Design review of an antibody Fv against a Sphingomonas cupin domain-containing protein

The binder covers a patch of loops and neighbouring strands on a cupin domain-containing protein from Sphingomonas, a surface rich in glycine and arginine. All structures and binding effects here are computed, not measured.

Target: MVVIDEAATRVREAPPHGNLGMSTAWRITDRVPGRTMEFRRRTLDRGAAIGVHRIDHDEVYQVVSGEGEVTSDGTTRRVGAGMTVYLYAGAEVGIAQRGVKPLALTISYPLAVPVR

Starting design: VH: QVQLVQSGAEVKKPGASVKVSCKASGYTSTYYYIHWVRQAPGQGLEWMGETYFEDGEATYNEKFKGKATMTRDTSTSTAYMELSSLRSEDTAVYYCTIKTEFPFYFSYWGQGTLVTVSS VL: DIVMTQTPLSLSVTPGQPASISCRSSQSLLDEDGVSSLEWYLQKPGQSPKLLIYKASNRYSGVPDRFSGSGSGTDFTLKISRVEAEDVGVYYCFQSRSFPRTFGQGTKLEIK

Predicted structure:
């Protein structure tokens, strides 16, 4: 059993896949030995986005607060607090902050190969 | 079709100011970054800064802080870059460019604006 | 500031022959997902720069498949498998990992 205080994982950095804007990331499970899944938080500032990219695993975004747009294979949908997005392996996906508030997400996905 | 049309060439004296415009057409979103890139005669490309068009917030290359001011007008879909206290070394072609990775990856460049500063 | 160093700064190529341009960054361009924030641009004579390659290895829409990008982290290469007359111009690598965004010095490609 590994217990993680997310506060210790907090970093301020541009989001992945294009460095669009700024974000706060909590790579909560990043140091768990032998993990088979990732669980992360990210808050996208105004103007920030995780740029479009192909995913090789299923992935879930849960919107905790704020609003955004999610795209999957060219289909874009507005999302807000309380909504959860399930994304399928092989899709071209991305998510962008919208509105005036930061977009707060949890992010989870399986790993194909356990990380040491 | 996305198109960036910049204002025409300018000839200025040292100490003057110039405001270069960059009008976007064929793209109705405001959710993009517009970048400004400088090219002095016979020289390479130099990134000057970017503006998020939706809120007008600019991030500057420190080298150009105090020299350049980047703004925008959403009603005309136009970005601006003002250069103050012009010197001869400010003689260059100035490009605007849009690049984004959401919802698609795309890149467009303006035609460039030559600013000549001569004493 | 991340310094982008291109080699060579100039090359002269016989049509139909390959060309290779190297770009090295002073710091890693990897994001948290292992993607390198590296682009290649071509500026043809008298024209604005145009994007060729993004994310180190992805060809932009409309770019011929004779152009390929490779590398990761700090070392990157642009290859042209068979140079054509229309490929003349200056090639720039560009990083968007950190502020300020920076270009390499450029590599001028000429036809021999």
């Amino acid at each position: 059993m590994v217990v993680i205080d997310e506060a210790a994982t907090r970093v301020r950095e541009a989001p992945p896949h294009g460095n669009l804007g700024m974000s706060t990331a909590w790579r909560i499970t990043d140091r768990v030995p032998g993990r088979t899944m990732e669980f992360r938080r990210r808050t996208l500032d105004r103007g920030a986005a995780i740029g479009v990219h192909r995913i090789d695993h299923d992935e879930v975004y849960q919107v905790v607060s704020g609003e955004g747009e999610v795209t999957s294979d060219g289909t874009t949908r507005r999302v807000g607090a309380g909504m959860t997005v399930y994304l399928y392996a092989g899709a071209e996906v991305g998510i962008a902050q919208r509105g005036v508030k930061p977009l707060a997400l949890t992010i989870s996905y399986p790993l194909a190969v356990p990380v040491r | 079709q996305v198109q960036l049309v910049q204002s025409g060439a300018e000839v200025k004296k040292p100490g003057a100011s110039v405001k270069v415009s960059c009008k976007a057409s064929g793209y109705t979103s405001t959710y993009y970054y517009i970048h400004w890139v400088r090219q002095a005669p016979g020289q390479g490309l130099e990134w000057m800064g970017e503006t998020y068009f939706e809120d007008g917030e600019a991030t500057y290359n420190e080298k150009f802080k105090g020299k350049a001011t980047m703004t925008r007008d959403t009603s005309t879909s136009t970005a601006y870059m003002e250069l103050s206290s012009l010197r001869s070394e400010d003689t260059a072609v100035y490009y605007c460019t849009i690049k984004t990775e959401f919802p698609f990856y795309f890149s467009y460049w303006g035609q460039g604006t030559l600013v000549t500063v001569s004493s | 500031d991340i310094v982008m160093t291109q080699t060579p700064l100039s090359l002269s190529v016989t049509p139909g022959q390959p060309a290779s341009i190297s770009c090295r960054s002073s710091q890693s361009l990897l994001d948290e997902d292992g993607v390198s924030s590296l682009e290649w641009y071509l500026q043809k004579p008298g024209q604005s720069p145009k994007l060729l390659i993004y994310k180190a290895s992805n060809r932009y829409s409309g770019v011929p498949d004779r152009f390929s990008g490779s590398g990761s982290g700090t070392d990157f290469t642009l290859k042209i498998s068979r140079v054509e007359a229309e490929d003349v111009g200056v090639y720039y690598c560009f990083q968007s990992r950190s502020f300020p965004r920076t270009f390499g010095q450029g590599t001028k490609l000429e036809i021999k």

H: and L: mark the binder's heavy and light chains, each numbered sequentially; unprefixed residues belong to the target. Each mutant is compared with the parent sequence, the best design at that point.

1. The H:Y52P + L:D33L mutant's predicted grip on the target is far looser than before. In the parent, H:Y52 of CDR-H2 lies against G47, while L:D33 of CDR-L1 touches P16 and hydrogen-bonds to H17. The mutant cannot be placed reliably. Proline may distort its loop, and leucine cannot supply that hydrogen bond, but their effects are not separable.

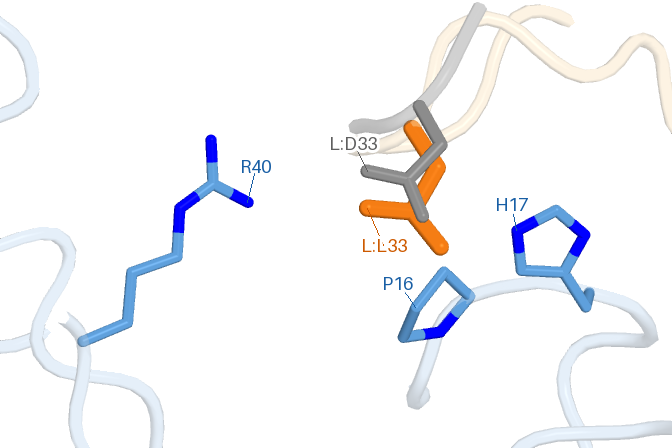
L:D33L near P16, H17 and R40, overlaid on the parent's pose, with the old side chain gray, the new one orange and target residues blue. Each close-up shows one of several predicted models, with close polar atoms joined by dashes; a bond that most other predictions lack is treated as absent in the text.

2. H:Y52F is predicted to bind much less tightly than the parent sequence. The ring still meets G47 and also reaches R46. H:Y33 moves its backbone hydrogen bond from G47 to R46, and L:S96 loses its bond to N19. The deleted hydroxyl has no apparent target partner, so the contacts leave this large penalty unexplained.

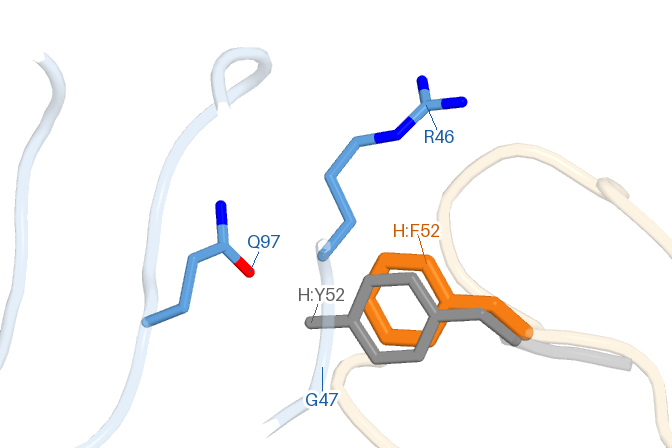
H:Y52F with R46, G47 and Q97, the parent overlaid on the new pose.

3. With H:Y52Q, the modelled binder may well bind less avidly. Glutamine keeps the G47 contact, but CDR-H3 rearranges: H:E101 trades G18 and G51 for A49 and A96, and H:F102 leaves E69. The penalty is smaller than with phenylalanine, suggesting that an aromatic ring alone is not what this position needs.

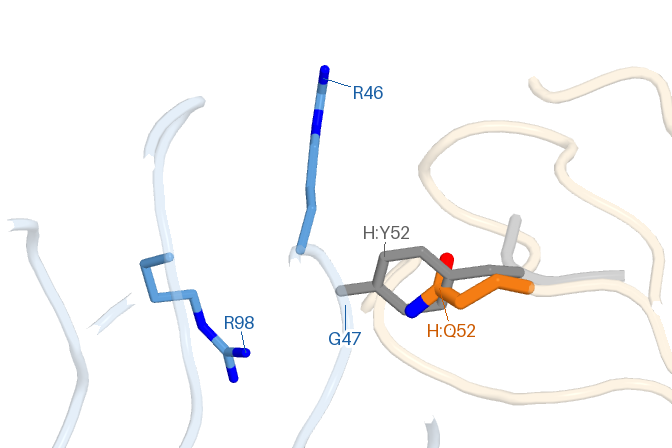
H:Y52Q beside R46, G47 and R98.

4. H:Y52I + L:D33R is expected to bind far worse, and yields no dependable pose. Branched isoleucine may fit G47 less well than a flat tyrosine. Arginine replaces the acid bonded to H17, putting positive charge near an already arginine-rich surface. Either could be responsible.

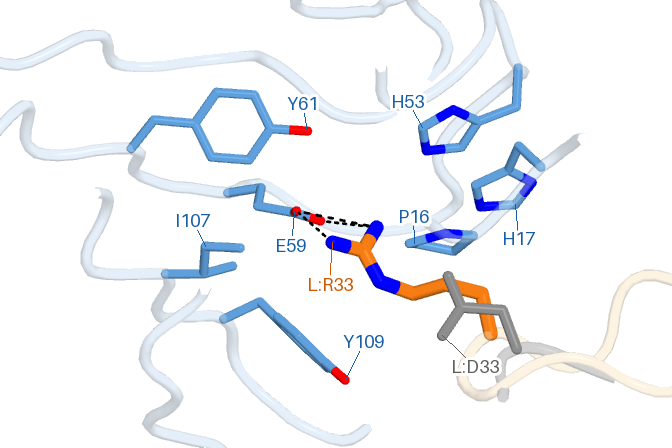
L:D33R amid target residues including P16, H17, H53 and Y109.

5. H:Y33H leaves the computed grip about as tight as before. This CDR-H1 position keeps touching G47 but no longer hydrogen-bonds to its backbone. Elsewhere, L:R97 bonds to the A14 backbone while nearing the like-charged R27, and L:F99 meets M22. The lost bond seems dispensable or compensated, and the parent stays.

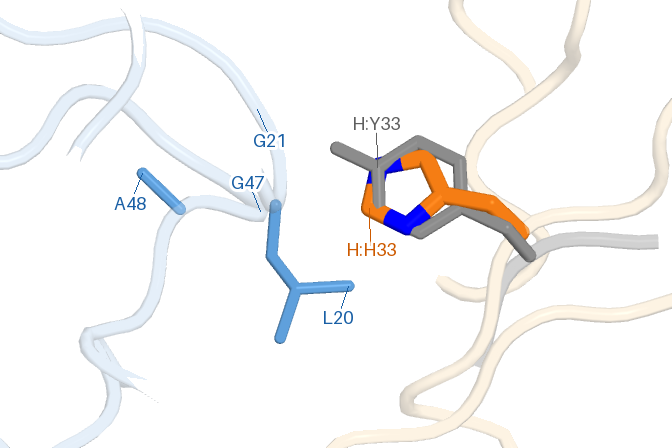
H:Y33H with L20, G21, G47 and A48.

6. H:F102L + L:R97S binds less tightly than the parent in the prediction. Leucine in CDR-H3 retains phenylalanine's contacts with T71, G94, I95 and A96, exchanging E69 for V52. Serine in CDR-L3 only grazes N19, to which arginine hydrogen-bonds. The smaller hydrophobic surface, the missing bond or both may account for the decline.

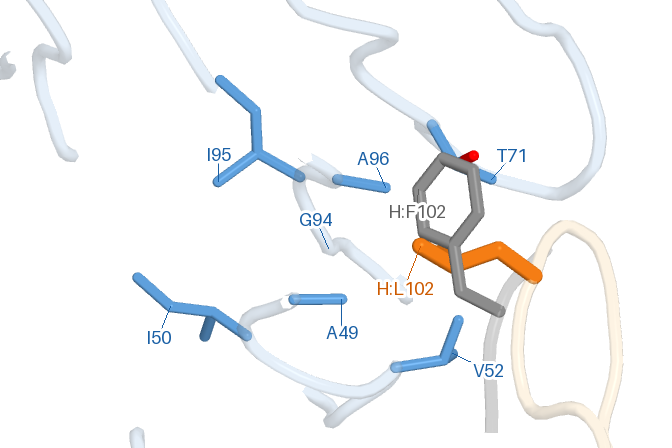
H:F102L among target residues including V52, T71, G94, I95 and A96.

7. With H:F104L + L:D31E, predicted binding is much less avid. Leucine gives up phenylalanine's contact with G74 and just brushes V52. Glutamate preserves the P16 contact and the bond to the H17 backbone, but its neighbour L:E32 comes away from P16. The longer acid may displace CDR-L1, although neither mutation is tested alone.

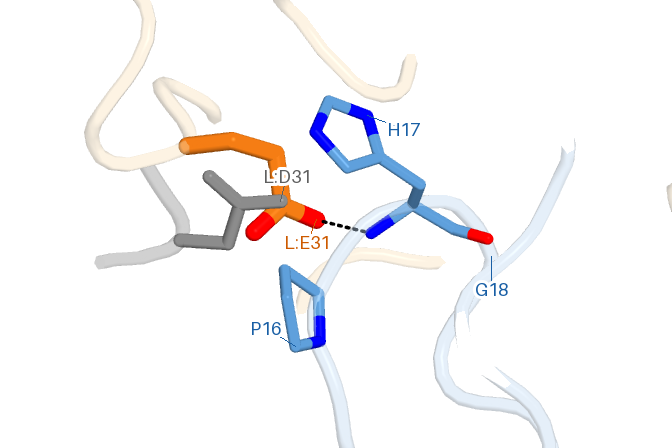
L:D31E next to P16, H17 and G18.

8. H:Y31E + H:D55Q is predicted to bind far worse, with no trustworthy placement on the target. In the parent, H:Y31 rests against R98 and H:D55 forms a salt bridge with R46. The mutant removes both the ring and the bridging charge, and a new acid at the position facing R98 apparently cannot make up for that.

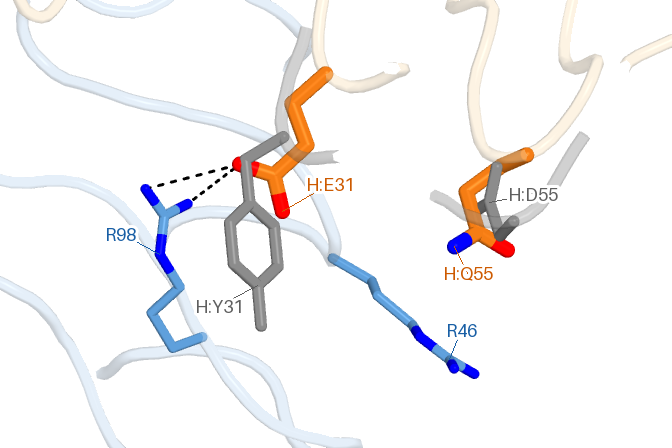
H:Y31E + H:D55Q with R46 and R98.

9. The modelled grip of L:E32D + L:S96G is tighter than before. Aspartate leaves P16 but keeps the salt bridges to R27, R40 and R42, and adds a hydrogen bond from its backbone to R40. Glycine loses serine's backbone bond to N19, while H:E101 gains a bond to the N19 backbone. The shorter acid may sit better among the arginines, or glycine may relax CDR-L3. Both mutations enter the parent sequence.

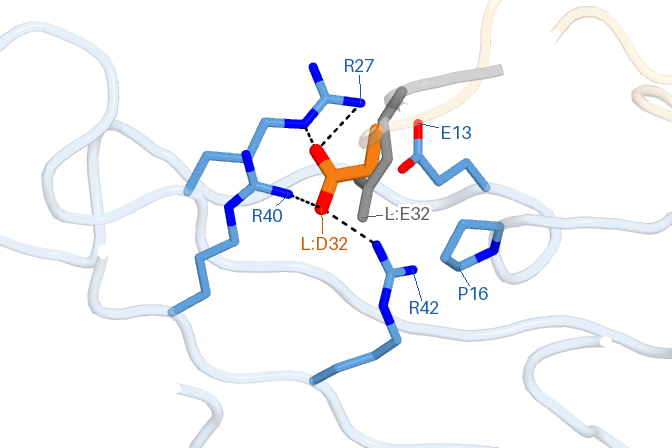
L:E32D with E13, P16, R27, R40 and R42.

10. H:Y31F + H:Y52R is expected to bind less tightly than this new parent. Phenylalanine keeps little of tyrosine's contact with R98. Arginine stays against G47 and hydrogen-bonds to A48 and Q97, but brings positive charge close to R98. The pose shifts, and H:E57 takes over the R46 salt bridge from H:D55. Repulsion and the reduced R98 contact may outweigh the added bonds.

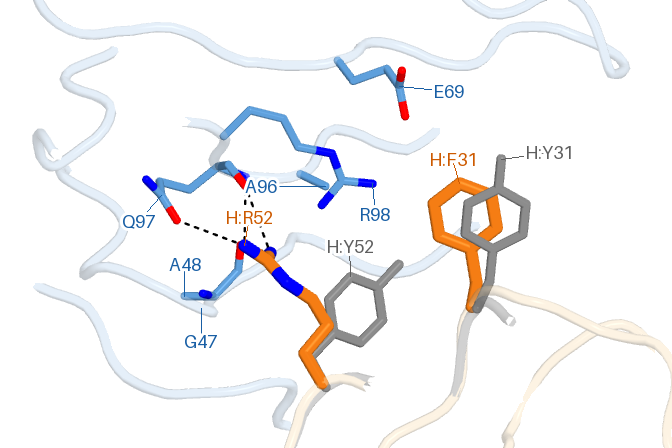
H:Y31F + H:Y52R near G47, A48, Q97 and R98, the parent overlaid on the new pose.

11. With H:Y31Q + L:E39P, the computed complex suggests less avid binding. Glutamine still lies against R98, while proline loses glutamate's marginal contact with N19. H:E101 also loses its backbone hydrogen bonds with N19 and V52. Proline at the end of CDR-L1 could disturb the support for CDR-H3, though removing the H:Y31 ring may also contribute.

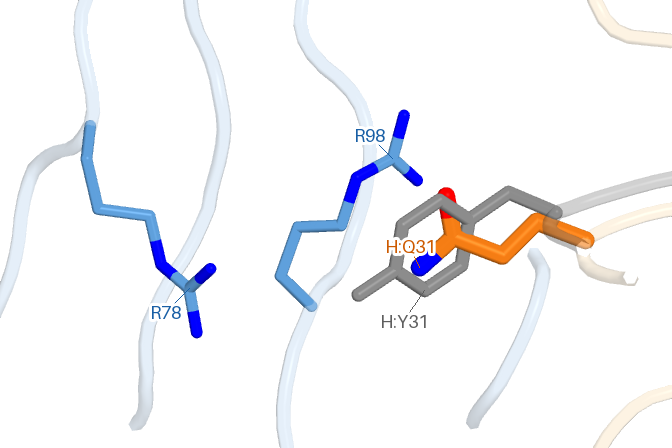
H:Y31Q with R78 and R98.

12. L:F99L probably binds better, according to the prediction. Both side chains touch M22 from CDR-L3, and the smaller leucine may fit the flexible methionine more comfortably. H:Y33 gains contact with G21 and a bond to the R46 backbone, and H:Y52 reaches R46, while L:D32 loses its R27 salt bridge. Those same gains appear in mutant 11, so they are not a sufficient explanation. L:F99L is carried forward.

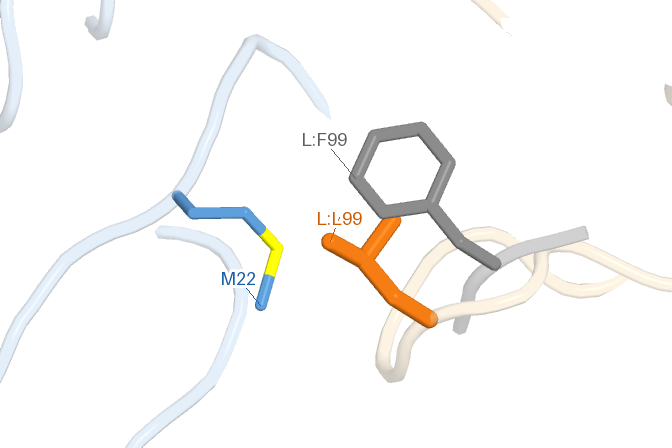
L:F99L beside M22.

13. L:S37M + L:L99K loosens the predicted grip. Serine in CDR-L1 hydrogen-bonds with G18 and N19, whereas methionine merely touches G18. Lysine makes no lasting target contact where leucine meets M22, and H:Y33 withdraws from L20 and G21. The pair plausibly costs both a small polar anchor and a hydrophobic contact.

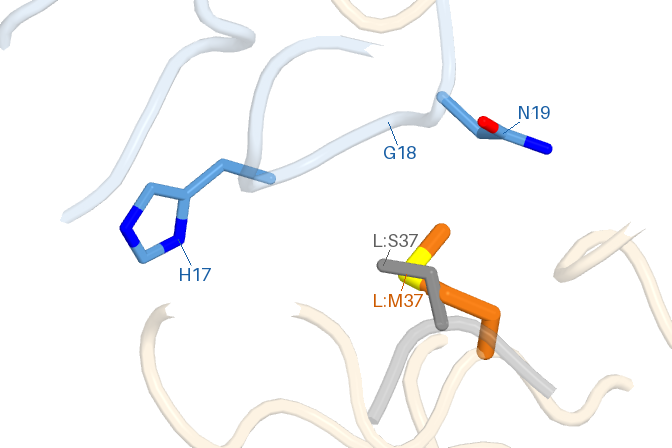
L:S37M with H17, G18 and N19.

14. H:E101D + L:L99F binds less tightly than the parent sequence in the model. Aspartate keeps the backbone bonds with N19 and V52 but loses the one to L20, perhaps for lack of reach. Phenylalanine still touches M22. Because restoring it undoes the favorable mutation of mutant 12, the decline cannot be assigned to the shorter acid.

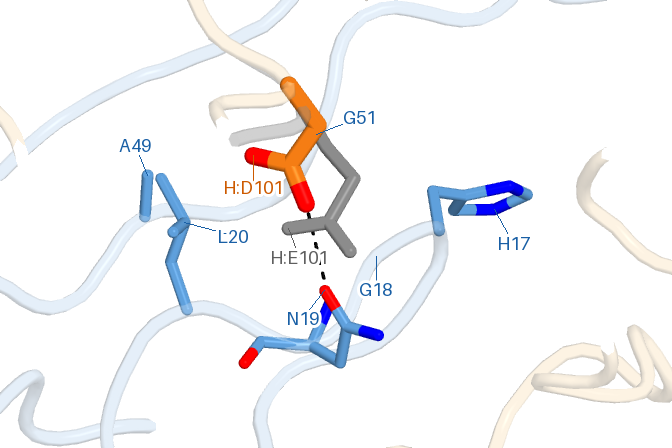
H:E101D among H17, G18, N19, L20, A49 and G51.

15. With H:Y33F + H:F104P, the binder is predicted to bind more avidly. Phenylalanine retains the contacts with L20, G21 and G47 without tyrosine's bond to the R46 backbone. Proline meets G18, whereas the residue it replaces only skims V52. H:K99 now bonds to the G18 backbone, and H:E101 leaves N19 and forms a salt bridge with R98. Proline may reshape CDR-H3 favorably, but its share cannot be isolated. Both mutations are kept.

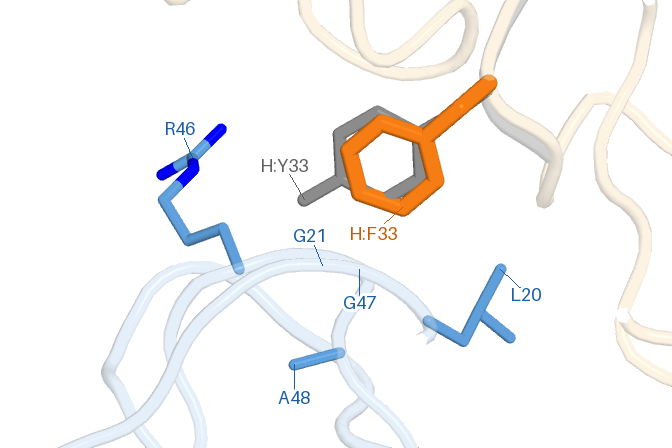
H:Y33F with L20, G21, R46, G47 and A48.

Mutant 15 is the best design overall. It carries H:Y33F + H:F104P + L:E32D + L:S96G + L:F99L, and is predicted to bind far better than the starting design, with a confidently modelled interface.

Final sequence: VH: QVQLVQSGAEVKKPGASVKVSCKASGYTSTYYFIHWVRQAPGQGLEWMGETYFEDGEATYNEKFKGKATMTRDTSTSTAYMELSSLRSEDTAVYYCTIKTEFPPYFSYWGQGTLVTVSS VL: DIVMTQTPLSLSVTPGQPASISCRSSQSLLDDDGVSSLEWYLQKPGQSPKLLIYKASNRYSGVPDRFSGSGSGTDFTLKISRVEAEDVGVYYCFQGRSLPRTFGQGTKLEIK

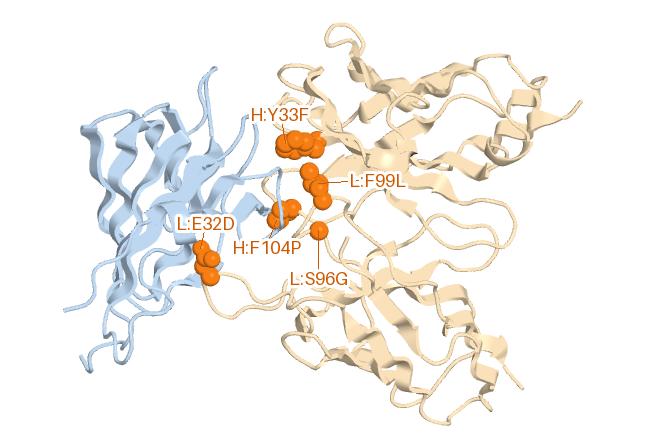
The final complex, with the target pale blue, the binder pale orange and side chains that differ from the start as orange spheres.

Against this target, the predictions favor acids facing the arginines: L:D32 at R27, R40 and R42, H:D55 at R46, and H:E101 at R98. The P16 to M22 loop is held by the short acids L:D31 and L:D33, by hydrogen bonds from L:K55, H:K99 and L:R101, and by leucine at L:99, which outperforms phenylalanine against M22. H:33 suits a ring across L20, G21 and G47 and appears not to need a hydroxyl. Proline at H:104 and glycine at L:96 are favored, each only as part of a pair.

The predictions also favor keeping tyrosine at H:52, against R46 and G47, and at H:31, against R98. Every mutant that changes either fares worse, although only H:52 is tested alone. On the weaker evidence of paired mutations, avoid positive charge at H:52, L:33 or L:99, longer side chains at L:31 or L:37, proline at L:39, and neutralizing H:D55.